Interviewer: The target is a bacterial acetyltransferase: MISYKLGLEYINWSELFNLYEKVGLLRRFIENREFDKIQSAFQKSCKVVTAWDGEKLVGSCRMLSDSICYGAVFNVGVLPEYQKKSVGKGMMNLLLKGEENITIHLTSTFGNEDFYKKLGFKKHKTAYSKYPFESKYVED

The starting antibody Fv, numbered sequentially along each chain: VH: EVQLQQSGAELVRAGSSVKMSCKASGYTFTGYAMNWVKQRPGQGLEWIGYIIPSYGTTKYNEKFKGKTTLTVDKSSSTAYMQLRSLTSEDSAVYFCAREVLQDNIFALDYWGQGTTLTVSS VL: DIQMTQTTSSLSASLGDRVTISCRASQDISNNLNWYQQKPDGTVSLLIYYASKLHSGVPSRFSGSGSGTDYSLTISNLEQEDIATYFCQQDKNGVLTFGGGTKLEIK

Predicted complex (target, then binder):
Amino acid sequence: MISYKLGLEYINWSELFNLYEKVGLLRRFIENREFDKIQSAFQKSCKVVTAWDGEKLVGSCRMLSDSICYGAVFNVGVLPEYQKKSVGKGMMNLLLKGEENITIHLTSTFGNEDFYKKLGFKKHKTAYSKYPFESKYVED
Amino acid sequence: EVQLQQSGAELVRAGSSVKMSCKASGYTFTGYAMNWVKQRPGQGLEWIGYIIPSYGTTKYNEKFKGKTTLTVDKSSSTAYMQLRSLTSEDSAVYFCAREVLQDNIFALDYWGQGTTLTVSS
Amino acid sequence: DIQMTQTTSSLSASLGDRVTISCRASQDISNNLNWYQQKPDGTVSLLIYYASKLHSGVPSRFSGSGSGTDYSLTISNLEQEDIATYFCQQDKNGVLTFGGGTKLEIK
């Protein structure tokens, strides 16, 4: 049975970093051993949700928001062996609870677009991103 | 063992305010939203709202906006509900209840014992 | 708001009976329905979540069914400890509403 928790008080940071390494998110920070920056980013998030199989961390995600107009979802990750078992849906349901009246943005990784469409997200017609490095997710 | 221990019965005058508490134990208090529910004699249950202790964010039933304020003290694992401008309509039993997300469904899995509020004229 | 209706406010049954308690939503709630038991001393417990799933520690004589707008709680082989009031509750849209309750007594 998968359980879902809010907040940071129960997070083992090494386990969180290992989760993101395995799912292939936050690679630049992990490869450069900038774990303190990952921790700081989570601490600055307005909402963090984690998913657990017993004592095992199996998923994590976070949201930045002014709680008035806009929010942005980042770092939605589920361990590969737990994917397609509704863990991502459960995390997003808890993350988005109470946020029905704000505009929420996110970007998907390649191949995961349908997951967000099934949650009611739509493709943004005029989205733009500026990366501090070369990225495969933007075009000239 | 998950327990939600609520404060004792209150007898208060109309027009005043009251603040009742719900002390949590047996789980990580900040990991779960706390809900409050009203039950008047001979009537069903009425949802008041919730608070997310980690962030202090709240959502209220529209009927209770302006009437209620939900707060928490994370250091003591205690949730509070303040009711103001009391009338006889506020005489009820008030429950706190923990919210869990299980199999993609929200439910109130543990409830406090209830606090009885009696409002006198 | 989504209204929840339990048309039977009170019912009596004998020990060992099979009892069914009904709950109707004013619109489709897609199985976002929970059942709670309130004992005579006021104690409230979760019985069924997601229309049909048994909460941990709940006896298997309790079961839930239904879909769309119509839901039921069934108690098989009624026992003395099942004297209680039973409430349905929905959370389809993030605003929780409860049915009016069905008080069960053993005759």
């Amino acid at each position: 049975m998968i359980s879902y928790k809010l907040g940071l008080e129960y997070i083992n940071w090494s386990e969180l970093f290992n989760l993101y390494e395995k799912v292939g998110l936050l690679r630049r920070f992990i490869e450069n051993r900038e774990f303190d920056k990952i921790q700081s980013a989570f601490q600055k998030s307005c909402k963090v949700v984690t998913a657990w199989d017993g004592e095992k961390l199996v998923g994590s995600c976070r949201m930045l928001s002014d709680s008035i107009c806009y929010g942005a979802v980042f770092n939605v990750g589920v361990l590969p062996e737990y994917q397609k078992k509704s863990v991502g849906k459960g995390m997003m349901n808890l993350l988005l609870k109470g946020e029905e009246n704000i505009t929420i943005h996110l970007t998907s990784t390649f191949g995961n677009e349908d997951f967000y469409k099934k949650l009611g997200f739509k493709k943004h017609k005029t989205a733009y991103s500026k990366y501090p490095f070369e990225s495969k997710y933007v075009e000239d | 063992e998950v327990q939600l221990q609520q404060s004792g019965a209150e007898l208060v005058r109309a027009g005043s305010s009251v603040k009742m508490s719900c002390k949590a134990s047996g789980y990580t208090f900040t990991g779960y939203a706390m809900n409050w529910v009203k039950q008047r004699p001979g009537q069903g249950l009425e949802w008041i709202g919730y608070i997310i202790p980690s962030y202090g964010t709240t959502k209220y039933n529209e009927k209770f906006k302006g009437k209620t304020t939900l707060t928490v003290d994370k250091s003591s694992s205690t949730a509070y509900m303040q009711l103001r401008s009391l009338t006889s309509e506020d005489s009820a039993v008030y429950f706190c209840a923990r919210e869990v997300l299980q199999d993609n469904i929200f439910a109130l899995d543990y409830w406090g014992q209830g606090t009885t509020l009696t409002v006198s004229s | 708001d989504i209204q929840m209706t339990q048309t039977t406010s009170s019912l009596s049954a004998s020990l060992g009976d099979r009892v069914t308690i009904s709950c109707r939503a004013s619109q489709d709630i897609s199985n976002n329905l929970n059942w709670y038991q309130q004992k005579p001393d006021g104690t409230v417990s979760l019985l069924i979540y997601y229309a049909s799933k048994l909460h941990s520690g709940v006896p298997s004589r309790f079961s839930g069914s239904g879909s769309g707008t119509d839901y039921s709680l069934t108690i098989s082989n009624l026992e003395q400890e099942d004297i209680a009031t039973y409430f349905c509750q929905q959370d389809k849209n993030g605003v929780l509403t409860f049915g009016g309750g069905t008080k069960l007594e053993i005759k």

Designer: All structures and outcomes here are computed predictions, untested by experiment.

Interviewer: The first candidate takes heavy glycine 31 to leucine and heavy glutamate 99 to aspartate. What happens?

Designer: It falls far behind in the prediction, with no reliable pose. Gly31, in CDR-H1, made a backbone hydrogen bond with target Leu6, and Glu99, in CDR-H3, a salt bridge with target Lys97. Leucine may crowd the former, or the shorter aspartate may miss the latter.

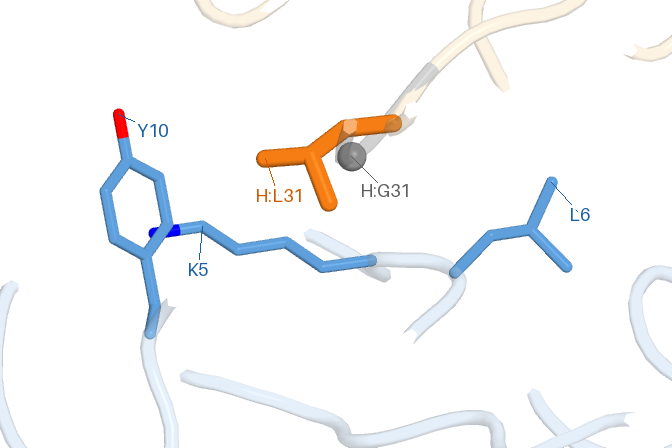
Heavy glycine 31 to leucine near target Lys5, Leu6 and Tyr10, with the old side chain gray, the new orange and the target blue. Here and below, any dashes link polar atoms that lie close in one sampled model; the text follows the consensus of the predictions, so the two can differ.

Interviewer: What about heavy tyrosine 55 to leucine with heavy phenylalanine 106 to leucine?

Designer: That is far inferior by the score, and its placement is uncertain. Tyr55, in CDR-H2, lay against target Gly7, Cys46 and Lys47 and hydrogen-bonded to Val48's backbone. Phe106, in CDR-H3, covered target Leu94 and Lys97. Losing either ring could be responsible.

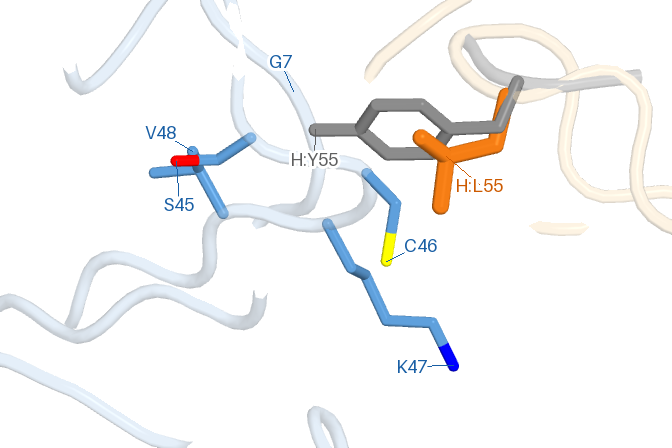
Heavy tyrosine 55 to leucine, overlaid on the earlier pose, near target Gly7, Cys46, Lys47 and Val48.

Interviewer: And heavy asparagine 104 to glycine?

Designer: It is predicted to be strongly deleterious, leaving no dependable pose. Asn104 rested on target Lys89 and hydrogen-bonded to Gly90's backbone, both in a helix. Glycine removes that side chain and may loosen CDR-H3.

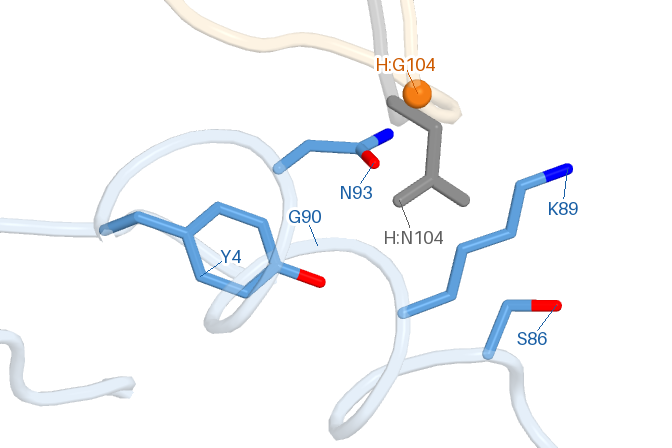
Heavy asparagine 104 to glycine near target Lys89, Gly90 and Asn93.

Interviewer: How about heavy threonine 28 to glutamine with heavy glutamine 102 to threonine?

Designer: This comes out far ahead in the prediction and becomes the current lead. Thr28 only grazed target Tyr10, whereas the longer glutamine packs against Tyr10 and Lys5 and hydrogen-bonds to Lys5. Position 102 largely lets go of target Met1. Elsewhere, heavy Ser54 gains a hydrogen bond to target Leu6's backbone, and heavy Tyr50 eases off target Lys97. Glutamine's reach may help, but neither mutation is tried alone.

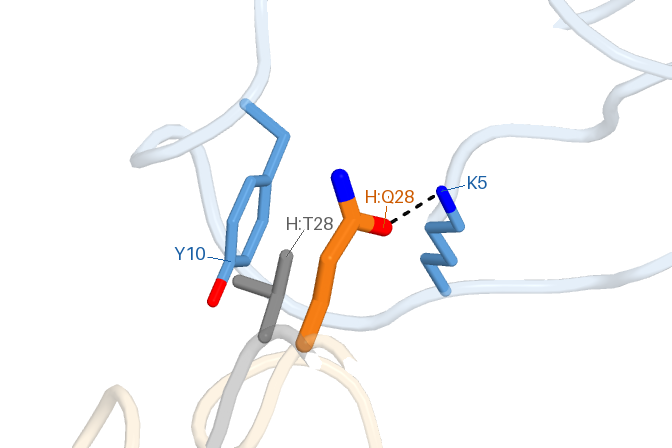
Heavy threonine 28 to glutamine near target Lys5 and Tyr10.

Interviewer: From there, heavy serine 54 to valine and heavy lysine 59 to serine?

Designer: By the score, it is far inferior, with no trustworthy placement. In CDR-H2, valine lacks Ser54's hydroxyl for bonding to target Leu6, and serine cannot keep Lys59's salt bridge with target Glu100. Either loss might matter.

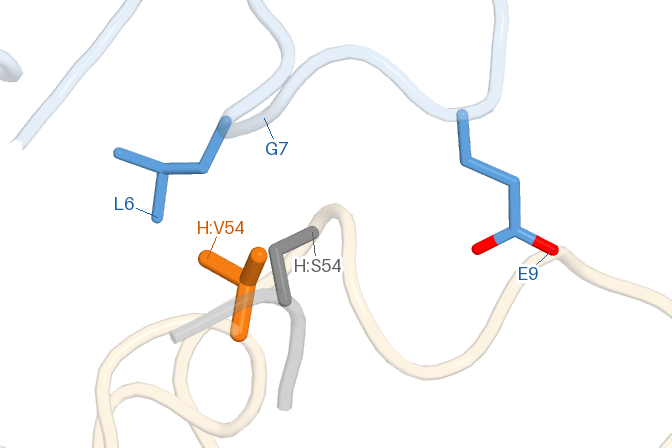
Heavy serine 54 to valine near target Leu6, Gly7 and Glu9.

Interviewer: What does heavy asparagine 104 to aspartate do?

Designer: It comes out behind in the prediction. Aspartate gains a salt bridge with target Lys89 but loses the bond to Gly90, and heavy Thr30 loses its hydrogen bond to target Glu9. The charge pair apparently fails to compensate.

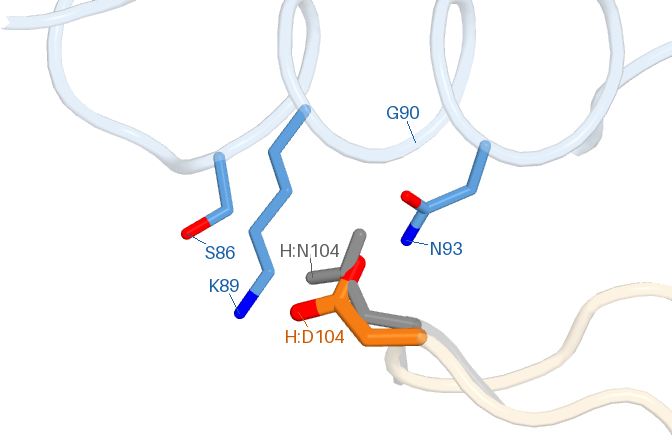
Heavy asparagine 104 to aspartate near target Lys89 and Gly90.

Interviewer: And heavy threonine 30 to alanine with heavy lysine 59 to asparagine?

Designer: The pair is predicted to be beneficial and becomes the current lead. Ala30 gives up the hydrogen bond to target Glu9, but packs against Glu9 and Tyr10 and bonds to Tyr10 through its backbone. Heavy Tyr32 also meets target Lys5. Asn59 merely brushes target Gly98, so the Glu100 salt bridge seems dispensable, casting suspicion on the earlier Val54. The credit cannot be divided.

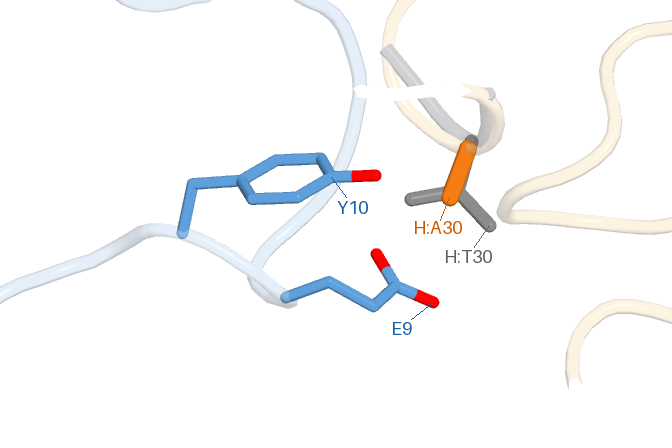
Heavy threonine 30 to alanine near target Glu9 and Tyr10.

Interviewer: What of heavy asparagine 104 to leucine?

Designer: It is predicted to be neutral, so Asn104 stays. Leucine loses the Gly90 bond but packs against target Ser86 and Lys89, while its backbone bonds to Asn93. Taken with glycine and aspartate, this suggests the site prefers an uncharged side chain of moderate size.

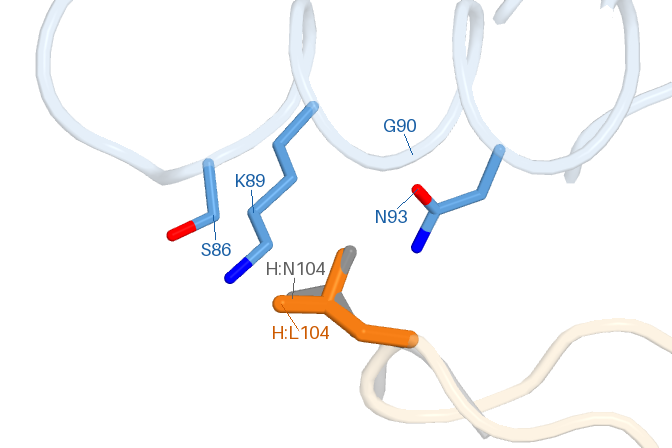
Heavy asparagine 104 to leucine near target Ser86, Lys89, Gly90 and Asn93.

Interviewer: Suppose we take heavy tyrosine 50 to lysine and heavy phenylalanine 106 to tryptophan?

Designer: The prediction puts that far behind, without a settled pose. Tyr50, in CDR-H2, only skimmed target Lys97 and Gly98, while Phe106 sat against Asn93, Leu94 and Lys97. The new lysine could repel Lys97, or tryptophan could fit the helix poorly.

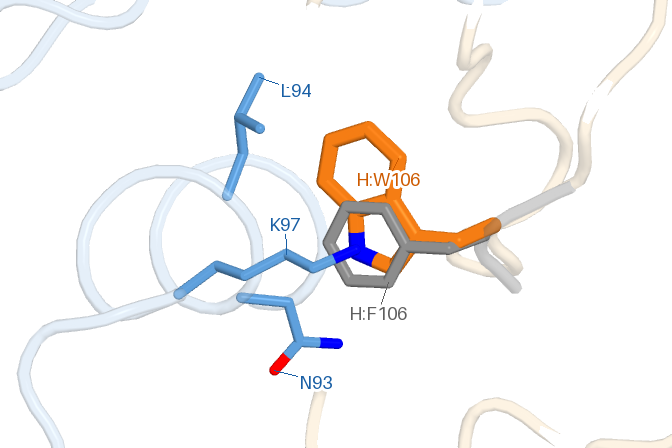
Heavy phenylalanine 106 to tryptophan, overlaid on the earlier pose, near target Asn93, Leu94 and Lys97.

Interviewer: And heavy glycine 31 to serine?

Designer: It is superior by the score and becomes the current lead. Serine keeps the backbone bond with target Leu6 and adds packing against Lys5 and Tyr10, though heavy Ala30 loses its bond to Tyr10. A small side chain seems to fill space that leucine may have overfilled.

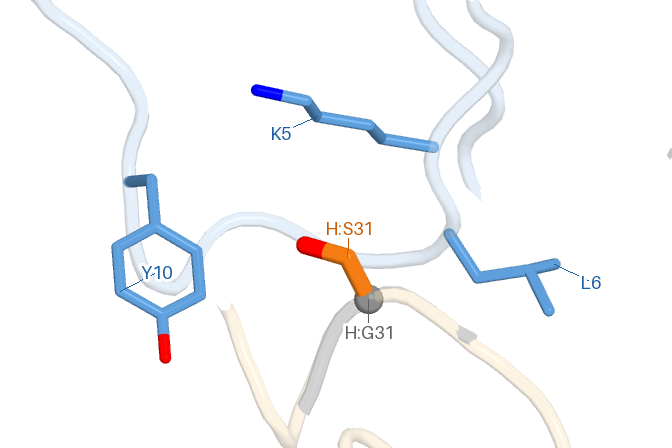
Heavy glycine 31 to serine near target Lys5, Leu6 and Tyr10.

Interviewer: How does heavy glutamine 28 to tyrosine fare?

Designer: That mutation is predicted to be deleterious. Tyrosine still lies against target Lys5 and Tyr10 but loses the hydrogen bond to Lys5, which glutamine's flexible amide is probably better placed to make.

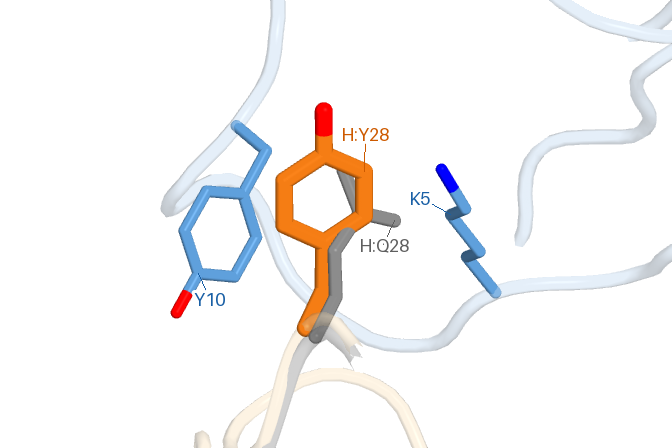
Heavy glutamine 28 to tyrosine near target Lys5 and Tyr10.

Interviewer: What about heavy phenylalanine 29 to leucine with heavy glutamate 99 to asparagine?

Designer: It lands far behind in the prediction, with its position unresolved. Uncharged asparagine cannot keep Glu99's salt bridge with target Lys97. Phe29 hardly met target Tyr10, but may support CDR-H1 from within, so either mutation could be the cause.

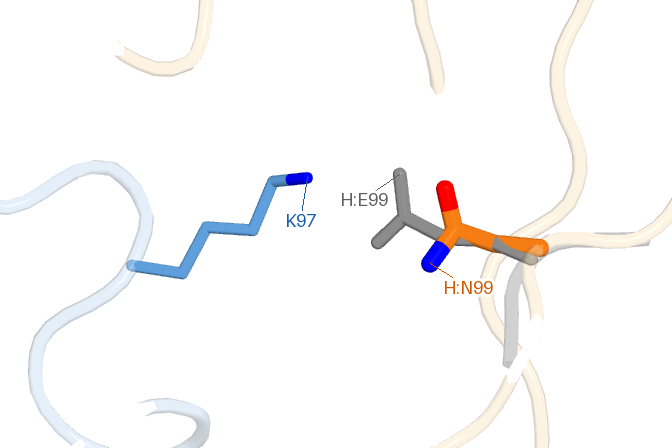
Heavy glutamate 99 to asparagine, overlaid on the earlier pose, near target Lys97.

Interviewer: And heavy serine 54 to methionine with heavy phenylalanine 106 to valine?

Designer: This candidate is far inferior by the score, and no convincing pose emerges. Methionine cannot reproduce serine's bond to target Leu6, and valine offers Leu94 and Lys97 less surface than phenylalanine did. Both may contribute.

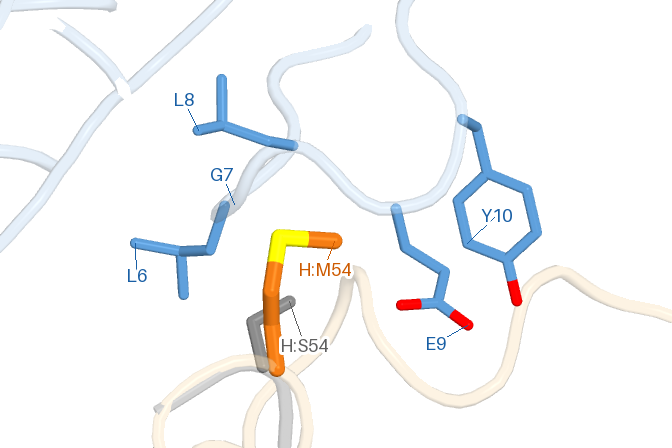
Heavy serine 54 to methionine, overlaid on the earlier pose, near target Leu6, Gly7 and Glu9.

Interviewer: What happens with heavy tyrosine 32 to serine?

Designer: It is predicted to be deleterious. Tyr32, in CDR-H1, only brushed target Ser3, Tyr4 and Lys5. Serine makes no lasting contact, while heavy Phe106 gains packing against target Asn93. These small shifts don't explain the drop well.

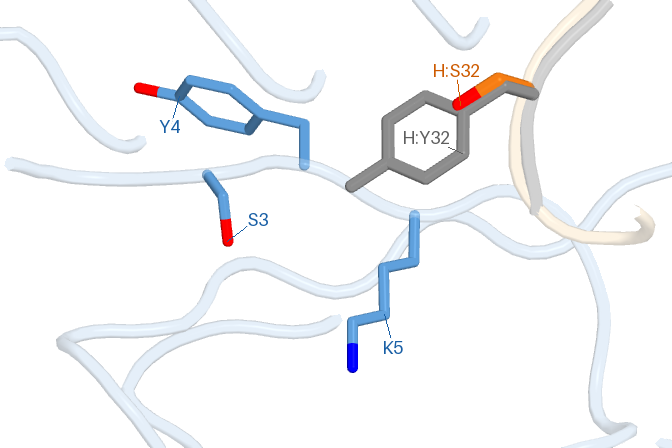
Heavy tyrosine 32 to serine near target Ser3, Tyr4 and Lys5.

Interviewer: Which design is best overall?

Designer: The one carrying heavy Gln28, Ala30, Ser31, Asn59 and Thr102, far ahead of the start and with a confidently predicted interface: VH: EVQLQQSGAELVRAGSSVKMSCKASGYQFASYAMNWVKQRPGQGLEWIGYIIPSYGTTNYNEKFKGKTTLTVDKSSSTAYMQLRSLTSEDSAVYFCAREVLTDNIFALDYWGQGTTLTVSS VL: DIQMTQTTSSLSASLGDRVTISCRASQDISNNLNWYQQKPDGTVSLLIYYASKLHSGVPSRFSGSGSGTDYSLTISNLEQEDIATYFCQQDKNGVLTFGGGTKLEIK

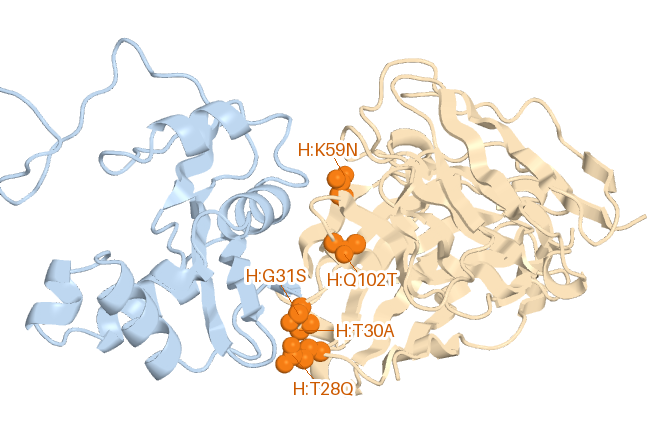
The final complex, with the target pale blue, the binder pale orange and side chains differing from the start as orange spheres.

Interviewer: What does this target want from a binder?

Designer: Around target Lys5, Leu6, Glu9 and Tyr10, the predictions favor a long hydrogen-bonding side chain at heavy 28, small ones at 30 and 31, serine at 54 and tyrosine retained at 32. Heavy Ile52 covers Leu6, Tyr55 meets Cys46 through Val48, and framework Lys74 pairs with Glu9.

Along the target helix, they favor acids facing Lys97, namely heavy Glu99 and light Asp91, with heavy Leu101 against Tyr4 and Gly90, Phe106 against Leu94, and asparagine or leucine at heavy 104.

They disfavor glycine or aspartate at heavy 104, tyrosine at 28 and serine at 32. Replacing heavy Ser54, Tyr55, Glu99 or Phe106 also looks risky, though that evidence comes only from paired mutations.